Edits to a minibinder against TniQ

The starting design is a minibinder of 85 residues, directed against the TniQ protein from Cyanophyceae.

Starting design: MSYRERLKSIVDRLAEIAEREGIPSVAGIPEARALAEEAVELILANKRRYPSKAALMGRAEAIADYLEEKGLDIQEMVDELERRL

Target: MSDTNDVQPWLFPVEPYEGESFSHFLGRFRRRNHLSPNTLGDLAGIGGVVARWERFHLNPFPTDQEFQALADVVGVDSLRLRAMLPPNGTGMKCDPIRLCGACYGEVPCHRRSWQYKSVWKCDKHQLKLISKCPNCRAKFKMPALWEFGCCHRCRLPFEAIAKYQKMA

A model of the two together, with the target as the first chain:
Amino acid sequence: MSDTNDVQPWLFPVEPYEGESFSHFLGRFRRRNHLSPNTLGDLAGIGGVVARWERFHLNPFPTDQEFQALADVVGVDSLRLRAMLPPNGTGMKCDPIRLCGACYGEVPCHRRSWQYKSVWKCDKHQLKLISKCPNCRAKFKMPALWEFGCCHRCRLPFEAIAKYQKMA
Amino acid sequence: MSYRERLKSIVDRLAEIAEREGIPSVAGIPEARALAEEAVELILANKRRYPSKAALMGRAEAIADYLEEKGLDIQEMVDELERRL
Repeated sequence: MSDTNDVQPWLFPVEPYEGESFSHFLGRFRRRNHLSPNTLGDLAGIGGVVARWERFHLNPFPTDQEFQALADVVGVDSLRLRAMLPPNGTGMKCDPIRLCGACYGEVPCHRRSWQYKSVWKCDKHQLKLISKCPNCRAKFKMPALWEFGCCHRCRLPFEAIAKYQKMA
Repeated sequence: MSYRERLKSIVDRLAEIAEREGIPSVAGIPEARALAEEAVELILANKRRYPSKAALMGRAEAIADYLEEKGLDIQEMVDELERRL
């Protein structure tokens, strides 16, 4: 009987950034490996839940079995994978997607805490989180789609957004 | 040696050759050509390990991207694989 590990993570793992949101990580992993959300779900044997998780639709919350199956495929320890999800009881905003350009310039990822209902500012830089591109007013796409680190409409780099953010 | 170990070994060796030679094509390096052909045959022999053609081609395209980053273009190998699926 073949080992499922023979098909998956040994080729092209993606290292999570500290604080990275599940959505952003899944997008990076899928692009590195040329996978759709459904194909990744098929590889992990968990069906079509990956697309839902990328949108921060975490109700029902991912089960231990789903997490372990995904962790095996992506080649990331299941505890590290769980660290990209909110703690139990943490209210999340699925929309709008928010970011801090200063944080993005330091580490190019969407952070899970930017979608917490209780969070409105970046504590590191004391900047209010922003939910629309300051140049063109477009809402930001879900983090799984942040391939180039810029506004999808006008291509303003996310790190350049820092100078438009208000002080908290 | 397992399928995963065999494939990884081929890809690692191709990456070493790419970094050493700096030549963008397997055609000019007999060892690289042989390894690329071996990778195609290995993947085809193990195609049932993948839940779909999309999963298999995603793996092959990821390998191609990785090797291209190292300076080696294996698109011909990827195209051959797709044709034989």

All structures and binding changes described here are computed predictions, not laboratory measurements.

The binder sits mainly on its third helix. There Ala55 rests on target Leu43, Arg59 on target Trp10 and Leu11, and Ala62 on target Asn33. Binder Ala62, Ile63 and Tyr66 gather around target Phe12, while Glu61 and Asp65 hydrogen-bond to target His34. From the binder's first helix, Arg4 and Lys8 reach target Trp10. Binder Ser2 and Arg49 hold target Asp6 by a hydrogen bond and a salt bridge respectively, and binder Pro51 lies against target Asp42 and Leu43.

Each round edits the binder and compares it with the parent sequence, meaning the best design so far.

1. Where Tyr66Glu is made, the binder's predicted affinity slips. The tyrosine, on the third helix, lies against target Phe12, whereas the glutamate variant cannot be placed on the target with confidence. A carboxylate is probably a poor substitute for an aromatic ring beside phenylalanine. The edit is dropped.

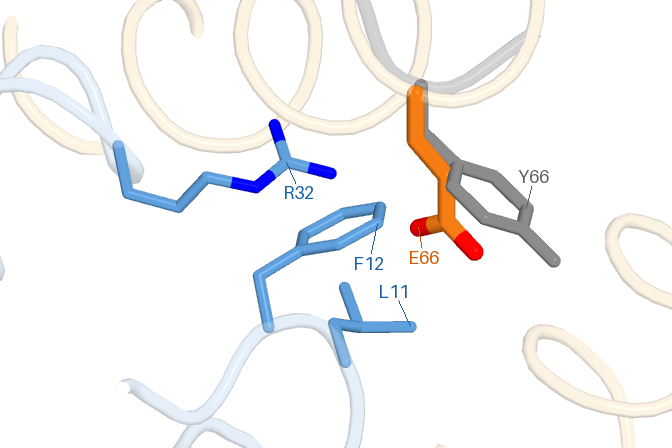
Tyr66Glu overlaid on the parent's pose, with the old side chain gray, the new one orange, and target Leu11, Phe12 and Arg32 blue. Only one of the repeated predictions is pictured each time, with dashes for its possible hydrogen bonds; a bond that most other predictions lack is treated as absent in the text.

2. With Gly58Thr, binding is expected to decrease relative to the parent sequence. Gly58, on the third helix, only grazes target Asn33 and His34, and the variant has no reliable bound arrangement. Threonine's branched side chain may be too bulky for this spot, so glycine stays.

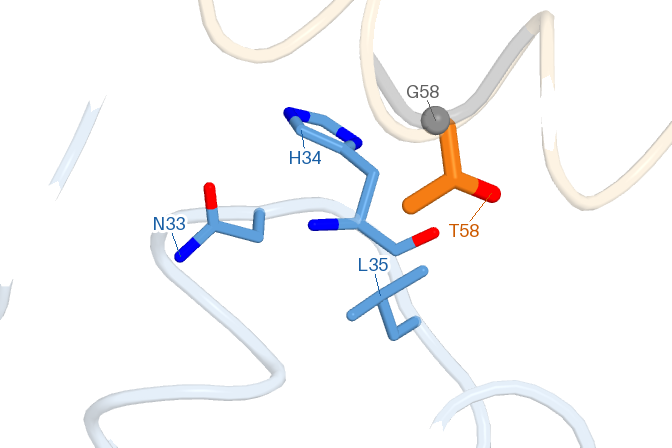
Gly58Thr overlaid on the parent's pose, beside target Asn33, His34 and Leu35.

3. What Leu7Arg does to modelled binding is weaken it. Leu7, on the first helix, has no consistent contact with the target, and the variant's placement is uncertain, so contacts do not explain the result. A charge here might disturb the binder's own packing. Leucine is retained.

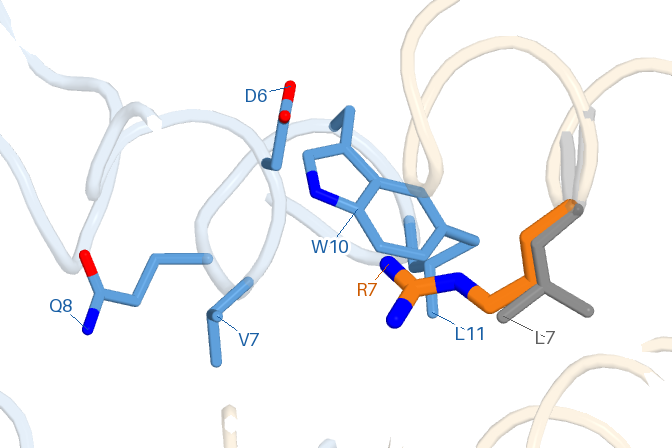
Leu7Arg overlaid on the parent's pose, with target Asp6, Val7, Gln8, Trp10 and Leu11.

4. Relative to the parent sequence, Asp65Ser is predicted to make a poorer binder. The aspartate both touches and hydrogen-bonds to target His34, while the serine variant finds no dependable fit. Shorter and uncharged, serine may engage the imidazole less well. The edit is set aside.

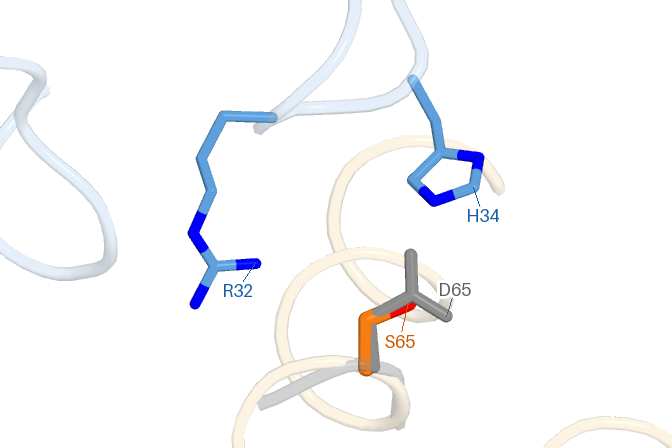
Asp65Ser superposed on the parent's pose, near target Arg32 and His34.

5. Where Ile63Arg is made, computed affinity falls. Ile63 offers a hydrophobic surface to target Phe12, and with arginine the binding mode becomes uncertain. A long, charged side chain probably fits this nonpolar patch poorly. Isoleucine stays.

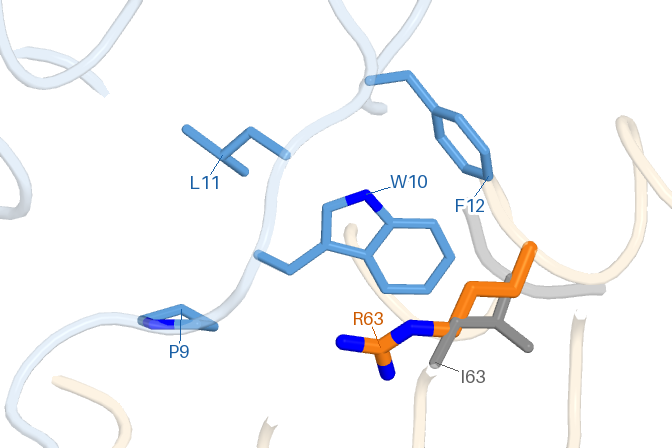
Ile63Arg, with target Pro9, Trp10, Leu11 and Phe12.

6. Once Ala62Arg is introduced, binding is expected to decrease. The alanine methyl tucks against target Phe12 and Asn33, but the arginine variant yields no trustworthy complex. There is probably too little room for so large a residue, and the edit is discarded.

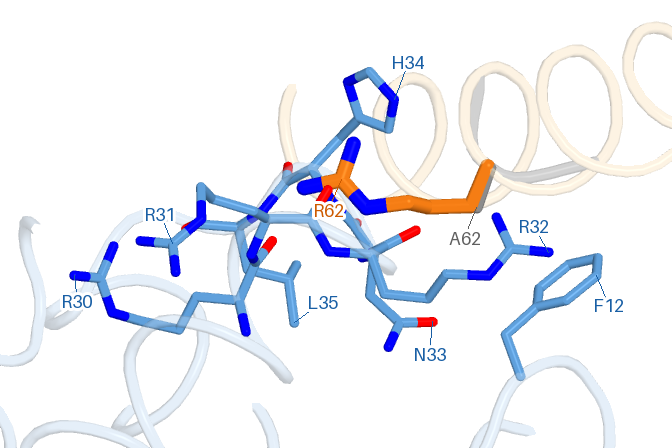
Ala62Arg overlaid on the parent's pose, with target Phe12 and Arg30 through Leu35.

7. The predicted effect of Pro51Ile is to weaken binding. Pro51 sits in a binder loop, against the target helix bearing Asp42 and Leu43. The variant's position is unresolved, perhaps because isoleucine supplies hydrophobic surface without proline's restraint on the backbone. Proline is kept.

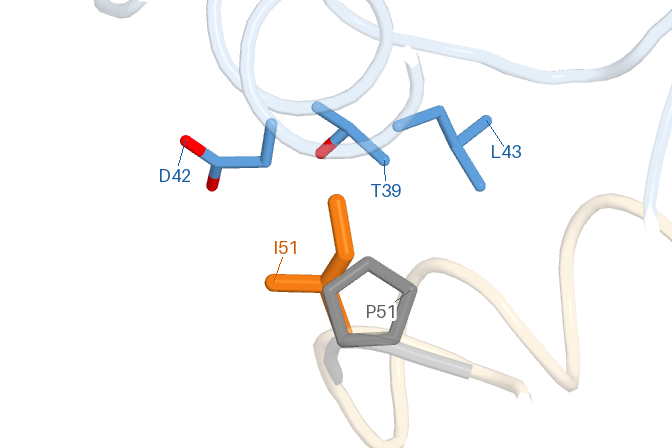
Pro51Ile superposed on the parent's pose, beside target Thr39, Asp42 and Leu43.

8. Relative to the parent sequence, Glu61Ile makes a poorer binder in the prediction. Glu61 lies along target His34 and hydrogen-bonds to it. An isoleucine side chain cannot form that bond, which may be why the variant has no convincing placement. The starting design remains the parent sequence.

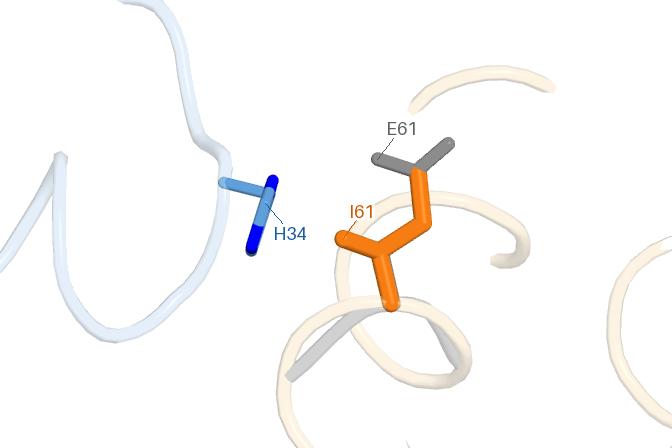
Glu61Ile overlaid on the parent's pose, next to target His34.

9. Where Gly58Ser is made, predicted affinity climbs. Glycine merely brushes target Asn33 and His34, but serine hydrogen-bonds to the backbone of target His34 and rests against target Leu35. Binder Asp65 meanwhile stops packing against that histidine. A small hydroxyl-bearing residue seems to reach the target loop without the crowding that threonine's extra methyl may cause. Gly58Ser is carried forward.

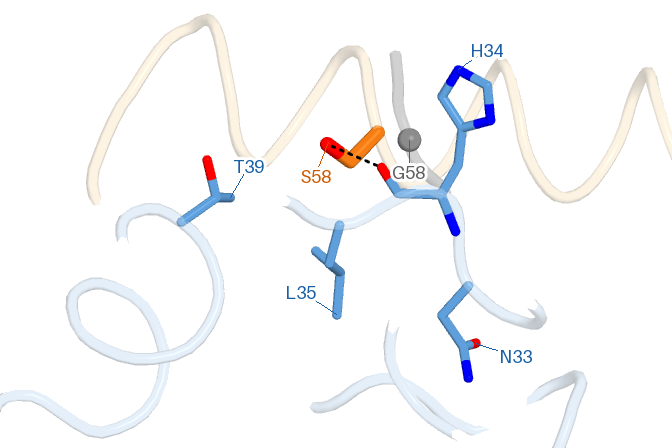
Gly58Ser, with target Asn33, His34, Leu35 and Thr39.

10. When Tyr66Glu is tried on the new parent sequence, binding is expected to decrease sharply. As in round 1, the edit removes the ring that meets target Phe12 and leaves the complex ill defined. Binder Ser58 apparently cannot make up for that loss, and tyrosine stays.

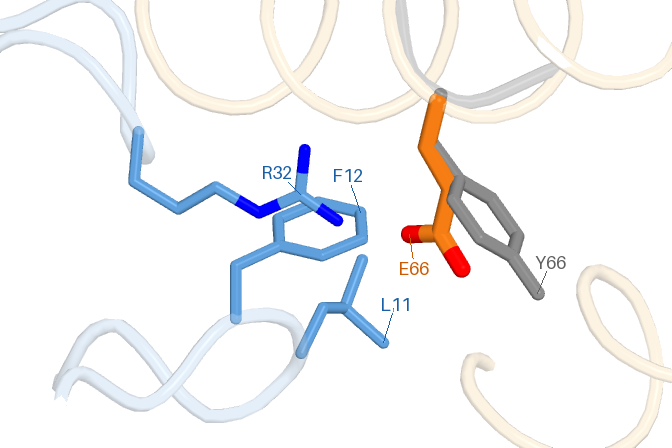
Tyr66Glu superposed on the parent's pose, near target Leu11, Phe12 and Arg32.

11. What Ala55Gly does to computed binding is weaken it greatly. Ala55 meets target Leu43, and the glycine variant cannot be positioned reliably. Glycine removes the contacting methyl and tends to loosen helices, and either effect could contribute. The edit is dropped.

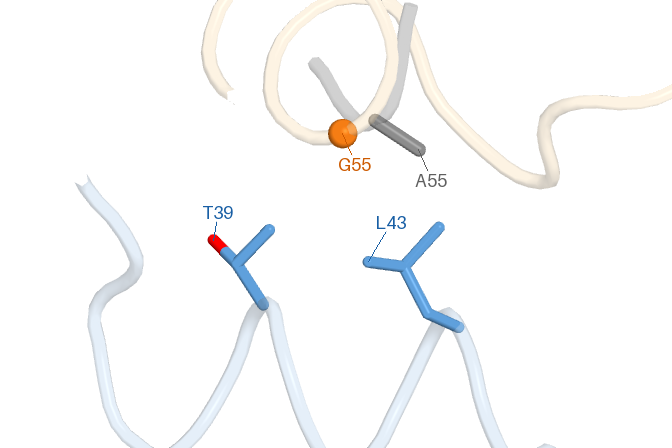
Ala55Gly, beside target Thr39 and Leu43.

12. Relative to the parent sequence, Arg59Pro is predicted to make a far better binder. In the parent, arginine hydrogen-bonds to the backbone of target Gln8 and lies over target Pro9 and Trp10, whereas proline only skims Trp10. The gains appear elsewhere: binder Tyr50 meets target Pro9, binder Asp65 packs against target His34 again, and binder Ser58 shifts its hydrogen bond from the backbone of target His34 to that of Asn33. A compact residue may let the surrounding surfaces settle together, even though proline often strains a helix. Arg59Pro joins Gly58Ser in the parent sequence.

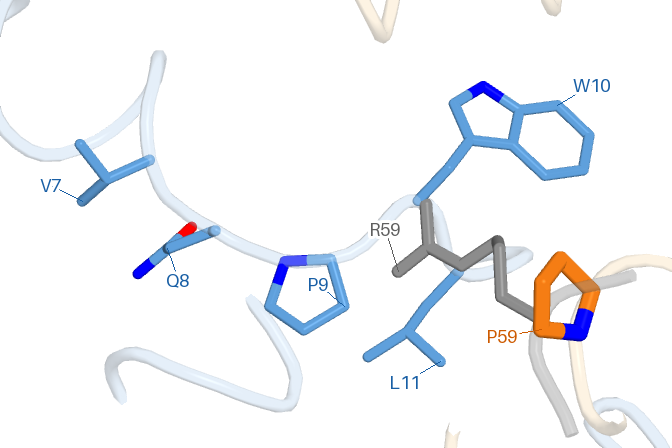
Arg59Pro, with target Val7, Gln8, Pro9, Trp10 and Leu11.

13. Where Lys8Leu is made, modelled affinity slips. The lysine now scarcely reaches target Trp10, while leucine settles on target Leu11. Binder Arg4 also gains contact with that leucine and hydrogen-bonds to the backbone of target Trp10 and Leu11. However, binder Leu7 and Ile63 lose target Trp10, and binder Asp65 loses its packing against target His34. These losses appear to outweigh the gains, and lysine is retained.

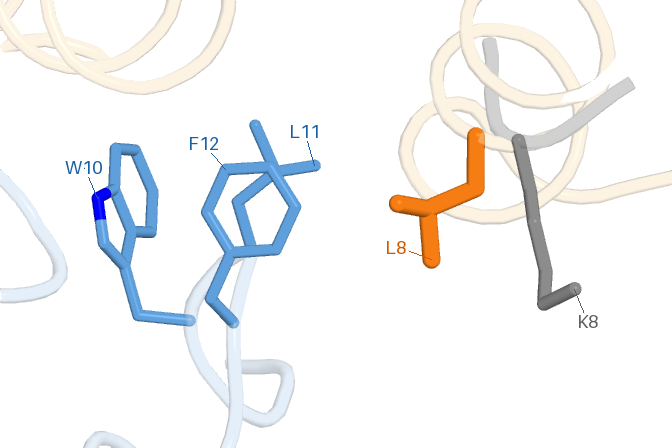
Lys8Leu, near target Trp10, Leu11 and Phe12.

14. With Glu61Lys, binding is expected to decrease steeply. Lysine still lies against target His34 but lacks glutamate's hydrogen bond. Together with round 8, this suggests that the histidine needs an acidic, hydrogen-bond-accepting partner here more than it needs simple contact. Glutamate stays.

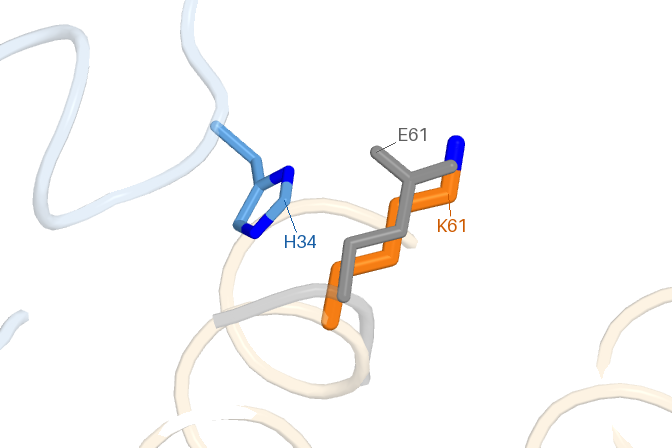
Glu61Lys, beside target His34.

15. What Ala54Ser does to predicted binding is weaken it. Either residue, on the third helix, only grazes target Thr39, so the local contact explains little. Elsewhere, binder Arg4 and Tyr50 gain hydrogen bonds to the backbone of target Asp72 and Trp10 respectively, and binder Arg49 meets target Pro9. In exchange, binder Ser58, Ala62 and Ile63 lose their respective packing against target Leu35, Asn33 and Phe12. The helix seems less well seated, and the edit is set aside.

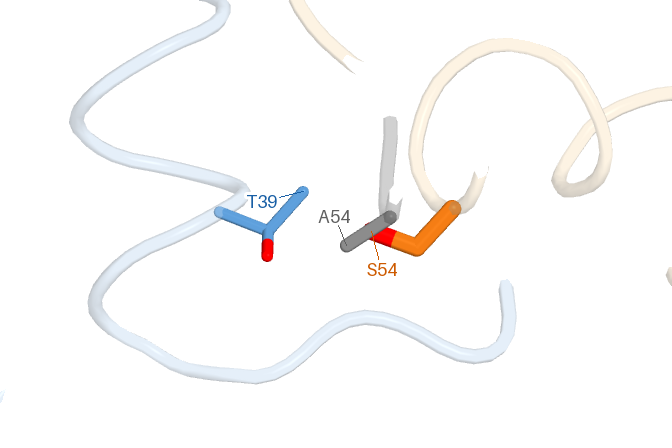
Ala54Ser, next to target Thr39.

16. Relative to the parent sequence, Pro59Met is computed to make a much poorer binder. Methionine engages target Trp10 more fully than proline does. Yet binder Ser58 moves its hydrogen bond from the backbone of target Asn33 back to that of His34 and presses on that residue, while binder Glu61 loses its hydrogen bond to it. As with arginine, a long side chain may gain local contact at the expense of the neighbouring fit. Proline is kept.

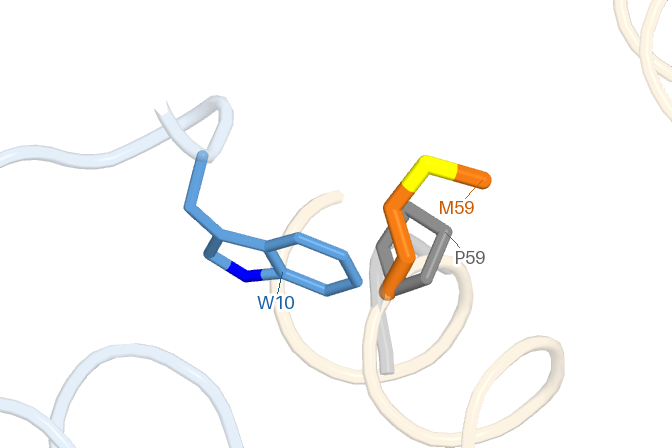
Pro59Met, beside target Trp10.

The best design overall comes from round 12. It carries Gly58Ser and Arg59Pro, has a confidently modelled interface, and is predicted to bind far better than the starting design.

Final design: MSYRERLKSIVDRLAEIAEREGIPSVAGIPEARALAEEAVELILANKRRYPSKAALMSPAEAIADYLEEKGLDIQEMVDELERRL

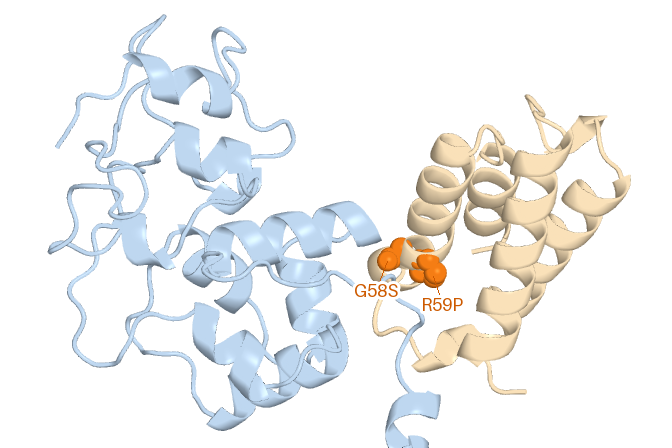
The whole final complex, with the target pale blue, the binder pale orange, and the side chains from Gly58Ser and Arg59Pro as orange spheres.

Against this target, the predictions favor nonpolar cover for the aromatic loop residues Trp10 and Phe12. Binder Tyr3, Arg4, Leu7, Val11 and Ile63 surround the tryptophan, while binder Ala62, Ile63 and Tyr66 meet the phenylalanine. Around target His34 they favor polar partners: acidic side chains at binder positions 61 and 65, and a serine at 58 that bonds to the backbone of target Asn33. Binder Pro51 and Ala55 cover target Leu43, and binder Arg49 and Tyr50 hold the target stretch from Asp6 to Pro9.

The predictions also favor compact residues along the binder's third helix, with alanine at 54, 55 and 62 and proline at 59. They disfavor new charges beside target Phe12, loss of the acids facing target His34, glycine at binder position 55, branching at 58, and long side chains at 59 or 62. An added contact appears worthwhile only when the rest of the interface stays well seated.